# Tuning a nanobody against a YcfA family protein

## The starting complex

The starting design was a nanobody directed at a YcfA family protein from an Anaerolineae bacterium.

Target sequence: MRWKNIKARDLQILIGKLDLKDGKNRSAPHRKYWYYLDGKKHHRITLPNIHGGSGSISTGFLQKIRNQLSVTNPQFIDLINCPLSAKEYEKIIRNK

Starting nanobody: QVQLQESGGGLVQAGSSLRLACAATGSISSFNYIGWYRQAPGKQRGMVAIIARDGDTYYADSVKGRFTISRDNAKNTVYLQMNSLKPEDTATYYCHARYVNYYGDDYDRYDYWGQGTQVTVSS

Folding the sequences together gives this model.
């Protein structure tokens, strides 16, 4: 499945949907966020500067984000485009 | 073509409440997401609150506990109840809808925006 029309602003959906928490104190153009499971930091996701809004994101960077989320290409698209819920993502993570 | 019309913006004092409405042409139950973004002067447009097709809601951290998004499918309208308003909430609020049409392992994505409604919160 090809990733098309995914922009920096779309990553705000991931942050809100997965309740990602900003790690603060960045030293590079990328921000580090944490996914929490059972109230504890579980894994880290590195995102580009999402304040650029409509800026494009390279395919290589999108692949890195997908890998950090531990999801397939269709699941990644479904997180951004809707059908994969936060609860379904939690189930994916717990089964790994 | 989908059209979105915002209403309910205004000038209010800090601590006040406002309720925004977004009326849509067509059935809002068909959208993958519908909700609200905002843009303050000198800042980028950012997500405030969205409703997914299945009814799940998602919020920016800055508005959690103060803002509530809801929808009325029969009226094709989405609402944003904004309580405990702060000067930092001052922005143009835009209604946004996303429709995705899947074809096997490919898709077409459509994003629709309203013209915006101004919310100004004075201290």
């Amino acid at each position: 499945m090809r990733w098309k029309n995914i922009k920096a602003r779309d990553l705000q959906i991931l942050i809100g949907k997965l309740d990602l928490k900003d790690g603060k104190n960045r030293s590079a153009p990328h921000r580090k966020y944490w996914y929490y499971l059972d109230g504890k930091k579980h894994h880290r996701i590195t995102l580009p500067n999402i304040h650029g809004g409509s800026g494009s994101i390279s395919t290589g960077f999108l692949q890195k984000i997908r890998n950090q989320l531990s999801v397939t290409n269709p699941q990644f698209i479904d997180l951004i485009n809707c059908p994969l819920s936060a609860k379904e993502y939690e189930k994916i993570i717990r089964n790994k | 073509q989908v059209q979105l019309q915002e209403s309910g913006g205004g000038l209010v004092q800090a601590g006040s409440s406002l309720r925004l409405a977004c009326a849509a042409t067509g059935s809002i139950s068909s959208f993958n997401y519908i909700g609200w973004y905002r843009q303050a002067p000198g800042k980028q447009r950012g997500m405030v609150a969205i409703i997914a097709r299945d009814g799940d809601t998602y919020y920016a951290d800055s508005v959690k506990g103060r803002f509530t998004i809801s929808r009325d499918n029969a009226k094709n309208t989405v609402y944003l109840q904004m309580n405990s308003l702060k000067p930092e909430d001052t922005a143009t609020y835009y209604c946004h809808a996303r429709y995705v049409n899947y074809y096997g392992d490919d898709y077409d994505r459509y994003d629709y925006w309203g013209q915006g409604t101004q919310v100004t919160v004075s201290s």

Nothing was tested in a laboratory: the structures and the verdicts on mutations were all computed. Residues are numbered sequentially along each chain, not by an antibody scheme.

The nanobody's CDR3 loop lay along the target's positively charged N-terminal loop and reached a helix bearing I77, D78 and N81. CDR1 sat by target N81 and C82, while CDR2 and the framework covered another target helix, from R9 to K17. Each design was made from, and compared with, the best one so far, called the incumbent.

## CDR1 and CDR3 between the N-terminal loop and C82

The first design changed Y to H at position 33 and R to I at position 109. Y33, in CDR1, had packed against target I13, I80, N81 and C82, with hydrogen bonds to K17 and the nearby backbone. R109, in CDR3, had bonded to the backbone of target N5 and formed a salt bridge with D10. The calculation saw little difference, and the incumbent stayed. H33 kept most of the packing, I109 only grazed the target, and binder R98 gained a hydrogen bond to target N81, which may have offset the lost polar contacts.

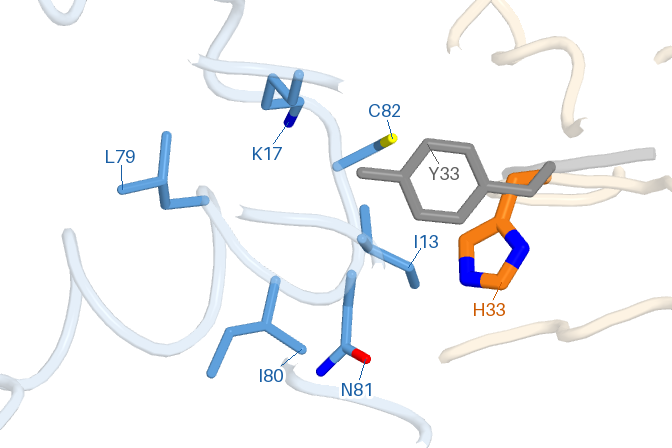
Y to H at position 33 near target I13, K17, N81 and C82, with the old side chain gray, the new one orange and target residues blue. Throughout, dashed lines are the polar contacts of just the one model drawn; a bond that most other predictions lack is treated as absent in the text.

The next design changed only R to K at position 109, replacing the partner of target N5 and D10. A large predicted loss followed, and the model could not place the binder reliably. Lysine keeps the charge but offers fewer hydrogen bonds, yet that hardly explained the result, since isoleucine had been tolerated alongside H33.

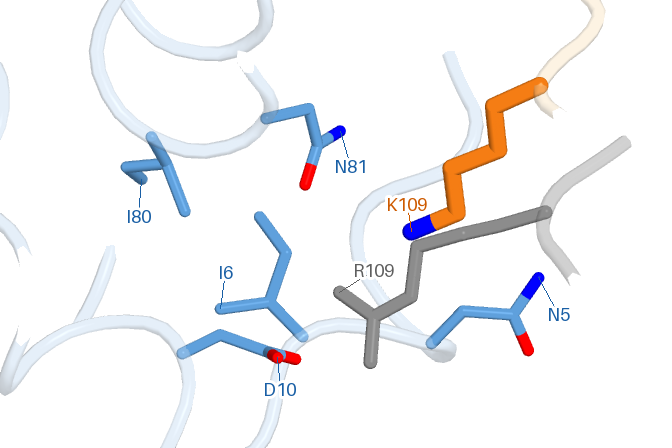
R to K at position 109, with target N5, I6 and D10.

Two CDR3 mutations came together: V to E at position 100 and D to E at position 106. V100 had rested on target N81, and D106 had formed salt bridges with target R2 and K4. The pair was strongly disfavored by the calculation, leaving the binding mode uncertain. A charge in valine's packing site may have been costly, though the longer acid at 106 could also have contributed.

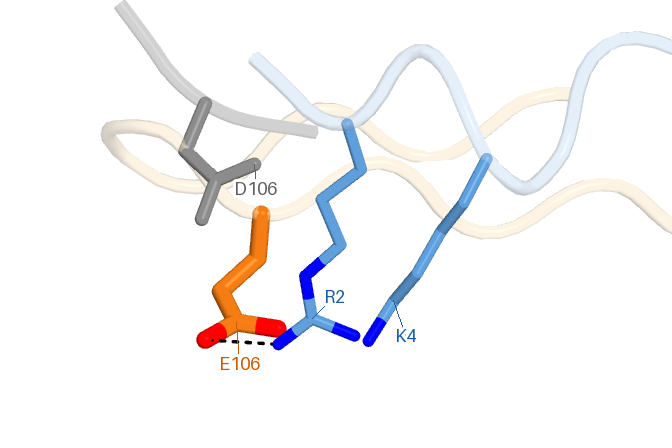
D to E at position 106, with target R2 and K4.

Another pair changed R to H at position 98 and V to H at position 100, replacing a salt bridge to target D10 and the packing on N81. This design underperformed badly in silico and had no dependable pose. Histidine is shorter than arginine and mostly neutral, so it would struggle to satisfy D10, but the two effects could not be separated.

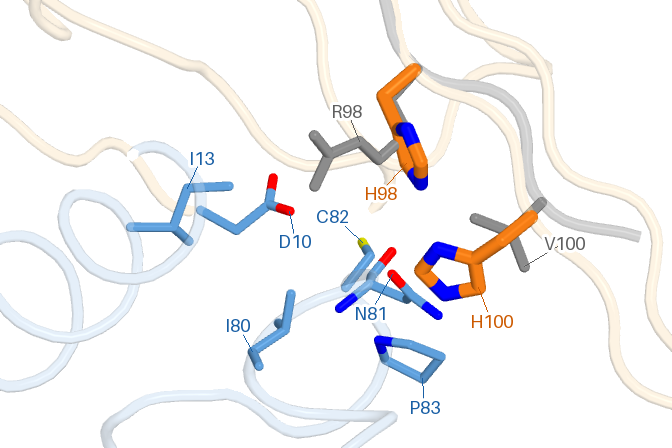
R to H at position 98 and V to H at position 100, overlaid on the earlier pose, with target D10, I13 and N81.

Further along CDR3, G to Y at position 104 accompanied Y to D at position 107. G104 had made no consistent contact, whereas Y107 had packed on target K4 and I77 and hydrogen-bonded to K4. The modelled interface deteriorated, and its geometry became uncertain. Removing the ring probably sacrificed packing, and replacing glycine may have restricted the loop.

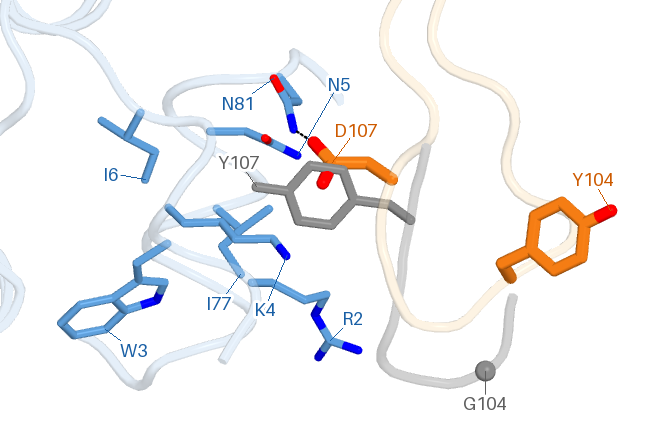
G to Y at position 104 and Y to D at position 107, with target K4, N5 and I77.

The following design combined Y to I at position 33 with Y to W at position 107. These tyrosines had lain against target I13 and C82, and against K4 and I77, respectively. The result was a steep predicted loss, with no trustworthy placement. A branched side chain or a larger ring might have fitted poorly, but neither was tried alone.

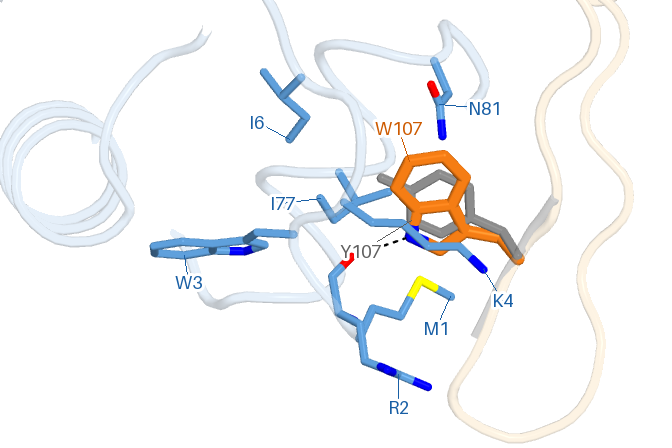
Y to W at position 107, with target W3, K4 and I77.

Then came Y to K at position 33 with D to G at position 106, replacing the ring beside target I13 and C82 and the acid paired with R2 and K4. The calculation favored this design, which became the incumbent, so both mutations were carried forward. K33 hydrogen-bonded to the backbone of target I80 and packed on C82, while G106 merely brushed target M1. Binder A52, Y58 and R98 gained contacts with target C82, I13 and N81, respectively, and binder D61 no longer sat near the like-charged target D19, although some packing was lost elsewhere. The binder may have settled into a better fit, but neither mutation could be credited individually.

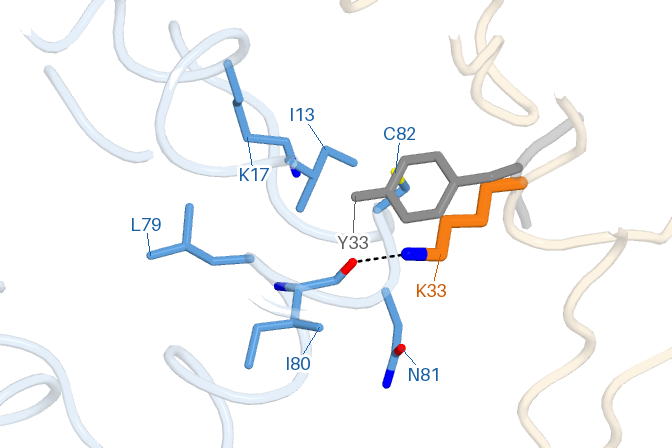
Y to K at position 33, with target I13, I80, N81 and C82.

## CDR2 and CDR3 along the target's helices

One design paired Y to I at position 58 with R to K at position 98. Y58, in CDR2, had covered target I13 and K17, and R98 had linked target D10 and N81. The modelled interface deteriorated sharply, and no reliable pose emerged. Both mutations kept some chemical character, but isoleucine lacks a flat face, and lysine is less able to bridge two partners. Either could have mattered.

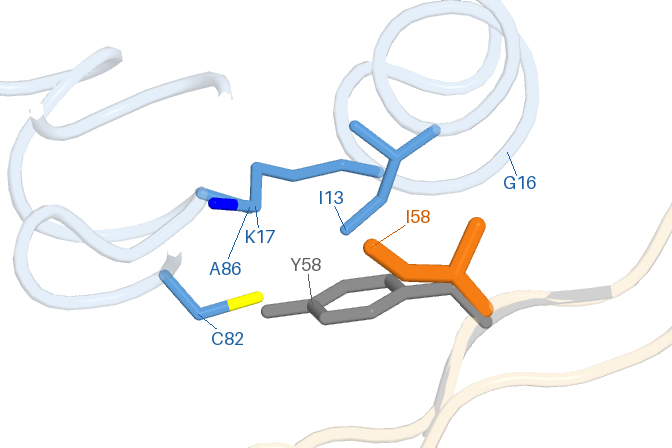
Y to I at position 58, overlaid on the earlier pose, with target I13, G16 and K17.

Next, D to E at position 54 was joined by Y to V at position 102. D54, in CDR2, had scarcely reached target S85, while Y102, in CDR3, had packed on target I77 and hydrogen-bonded to D78. This design fell far behind in silico, with its placement unresolved. Valine's side chain cannot make that hydrogen bond, which made it the likelier cause.

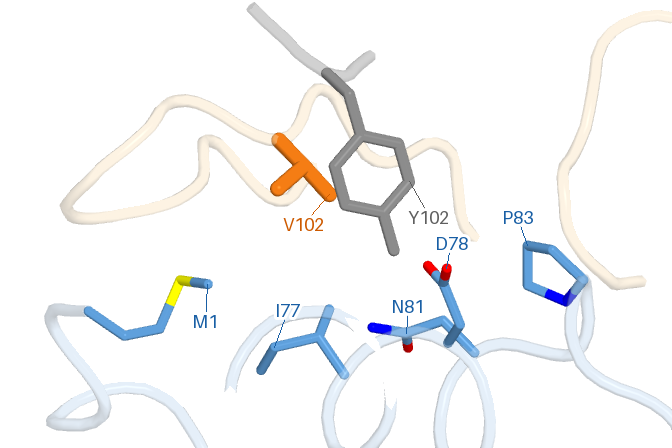
Y to V at position 102, with target I77, D78 and P83.

The same neighbor of target I77 and D78 was then mutated alone, Y to H at position 102. A large predicted gain made this the new incumbent. H102 kept the hydrogen bond to D78 and packed against target P74, I77 and D78, although binder K64 lost its salt bridge to target D19. The smaller polar ring apparently nestled more closely against the helix.

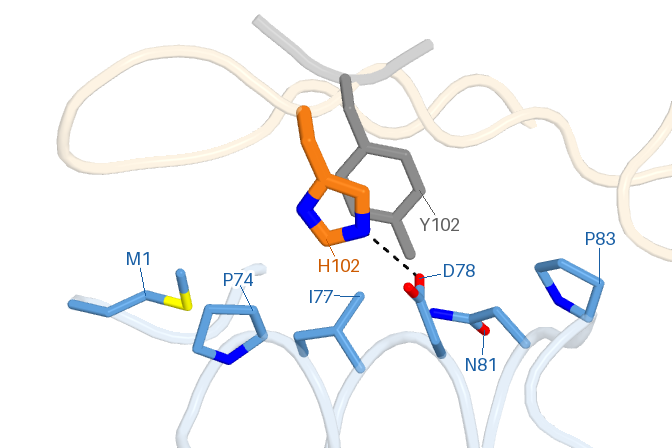
Y to H at position 102, with target P74, I77 and D78.

In CDR2, A to Q at position 52 replaced a methyl group resting on target C82. The calculation strongly disfavored it. Q52 nevertheless added hydrogen bonds to target K17 and the backbone of P83, while binder R109 lost one to the backbone of target K4. The contacts did not readily explain so large a drop, though the extra bulk may have shifted the binder.

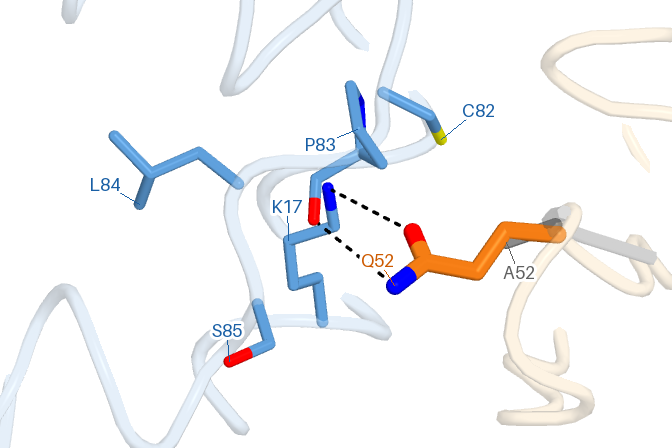
A to Q at position 52, with target K17, C82 and P83.

Nearby, Y to D at position 58 replaced the ring lying on target I13 and K17. This brought a heavy predicted loss and no credible pose. An acid might seem suited to K17, but it would leave hydrophobic I13 poorly covered. Together with the earlier isoleucine design, this suggested that the broad ring mattered.

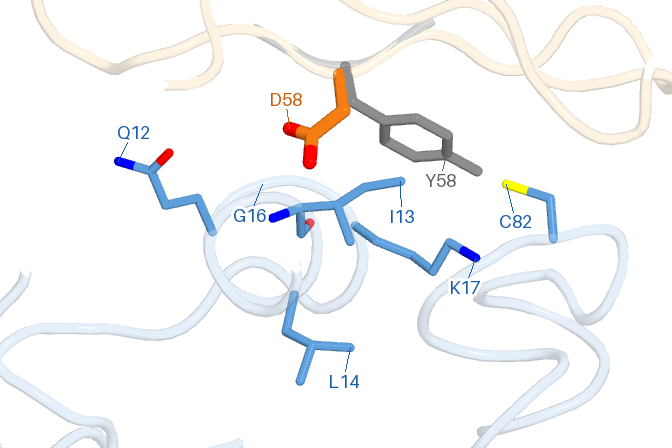
Y to D at position 58, overlaid on the earlier pose, with target I13, G16 and K17.

Back in CDR3, H to R at position 102 replaced the ring against target P74, I77 and D78. The two designs came out roughly level in silico, and histidine was retained. R102 formed a salt bridge with D78 and packed on target M1, perhaps compensating for lost helix packing and for contacts lost around target N81 and C82.

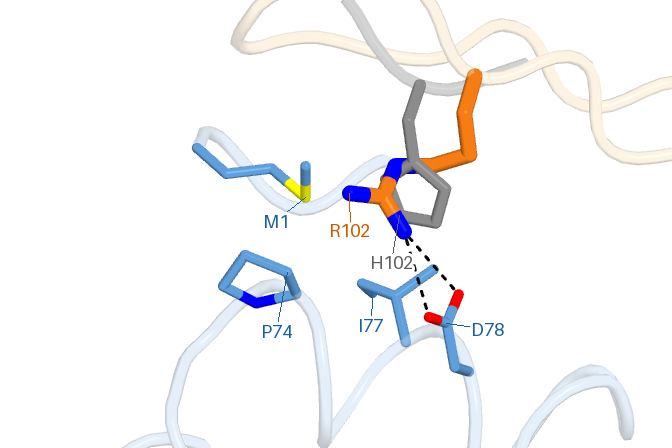
H to R at position 102, with target M1, P74, I77 and D78.

A further design made D to E at position 54 alone, where the aspartate had only skimmed target P83 and S85. The modelled interface was essentially unchanged, so D54 stayed. E54 likewise barely reached P83. Its harmlessness here pointed to V102 as the source of the earlier paired loss, although the incumbent had since changed.

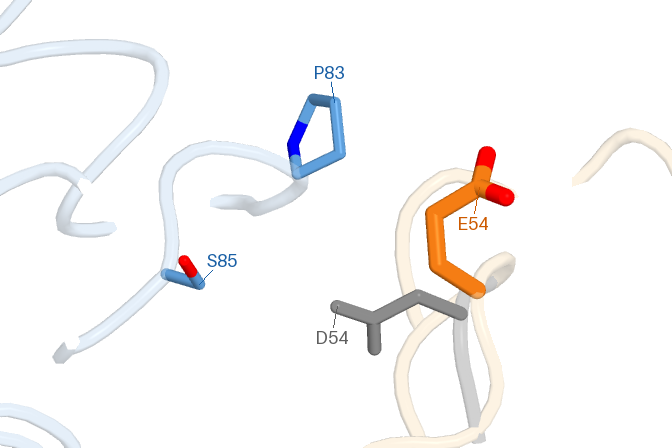
D to E at position 54, with target P83 and S85.

## CDR3 against the N-terminal loop

Y to D at position 107 was now combined with R to I at position 109. Y107 had packed on target M1, W3, K4 and I77, and both residues had hydrogen-bonded to the backbone of the target's N-terminal loop. The design underperformed in silico and was dropped. D107 touched only I77, I109 packed on target I6 and made a backbone hydrogen bond to N5, and binder H102 lost part of its packing. Both designs containing D107 had fallen behind, whereas I109 had once been tolerated, so the missing ring was the stronger suspect.

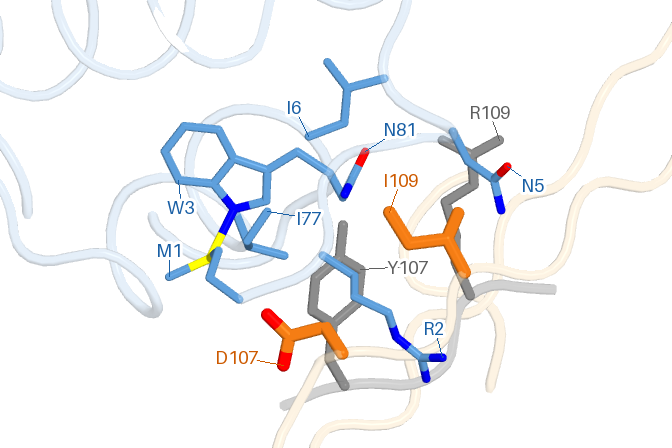
Y to D at position 107 and R to I at position 109, with target M1, W3, N5, I6 and I77.

Next door, G to Y at position 106 replaced a residue that had hardly touched target M1. The calculation showed no clear preference, and glycine remained. Y106 made only glancing contact with target R2, while binder Y107 traded its K4 contacts for a hydrogen bond to the backbone of R2. The added ring seemed to find little to pack against.

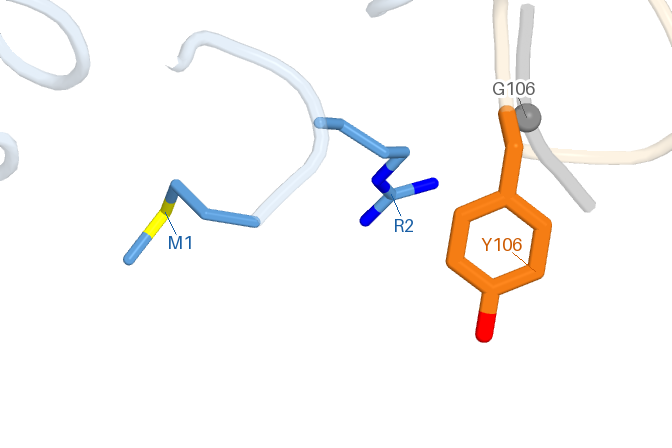
G to Y at position 106, with target M1 and R2.

## The whole complex

The best design carried Y to K at position 33, Y to H at position 102 and D to G at position 106. It far outperformed the start in silico, and its interface was modelled with confidence.

Final nanobody: QVQLQESGGGLVQAGSSLRLACAATGSISSFNKIGWYRQAPGKQRGMVAIIARDGDTYYADSVKGRFTISRDNAKNTVYLQMNSLKPEDTATYYCHARYVNHYGDGYDRYDYWGQGTQVTVSS

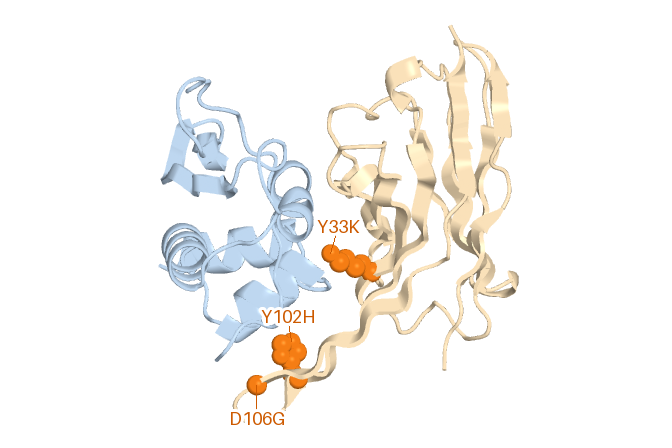
The final complex, with the target pale blue, the binder pale orange and the side chains that differ from the start as orange spheres.

## What the target wants

The predictions favored a hydrogen-bond donor at binder position 102, facing target D78: either a compact histidine that also packed along the helix or, about equally, arginine. They favored tyrosine at 58 over target I13 and K17, and a small residue at 52 against C82. Paired mutations gave weaker support for tyrosine at 107 between the N-terminal loop and I77, arginine at 98 bridging D10 and N81, and valine at 100 on N81.

Lysine at 33, reaching the target's I80 backbone, was favored together with glycine at 106. Positions 54 and 106 made little contact in the final design and tolerated glutamate and tyrosine, respectively.

The calculations argued against glutamine at 52, aspartate at 58 and lysine at 109, and probably against valine at 102 and aspartate at 107. Overall, they favored close packing with well-placed hydrogen bonds, and neither preserving a charge nor adding contacts guaranteed a predicted gain.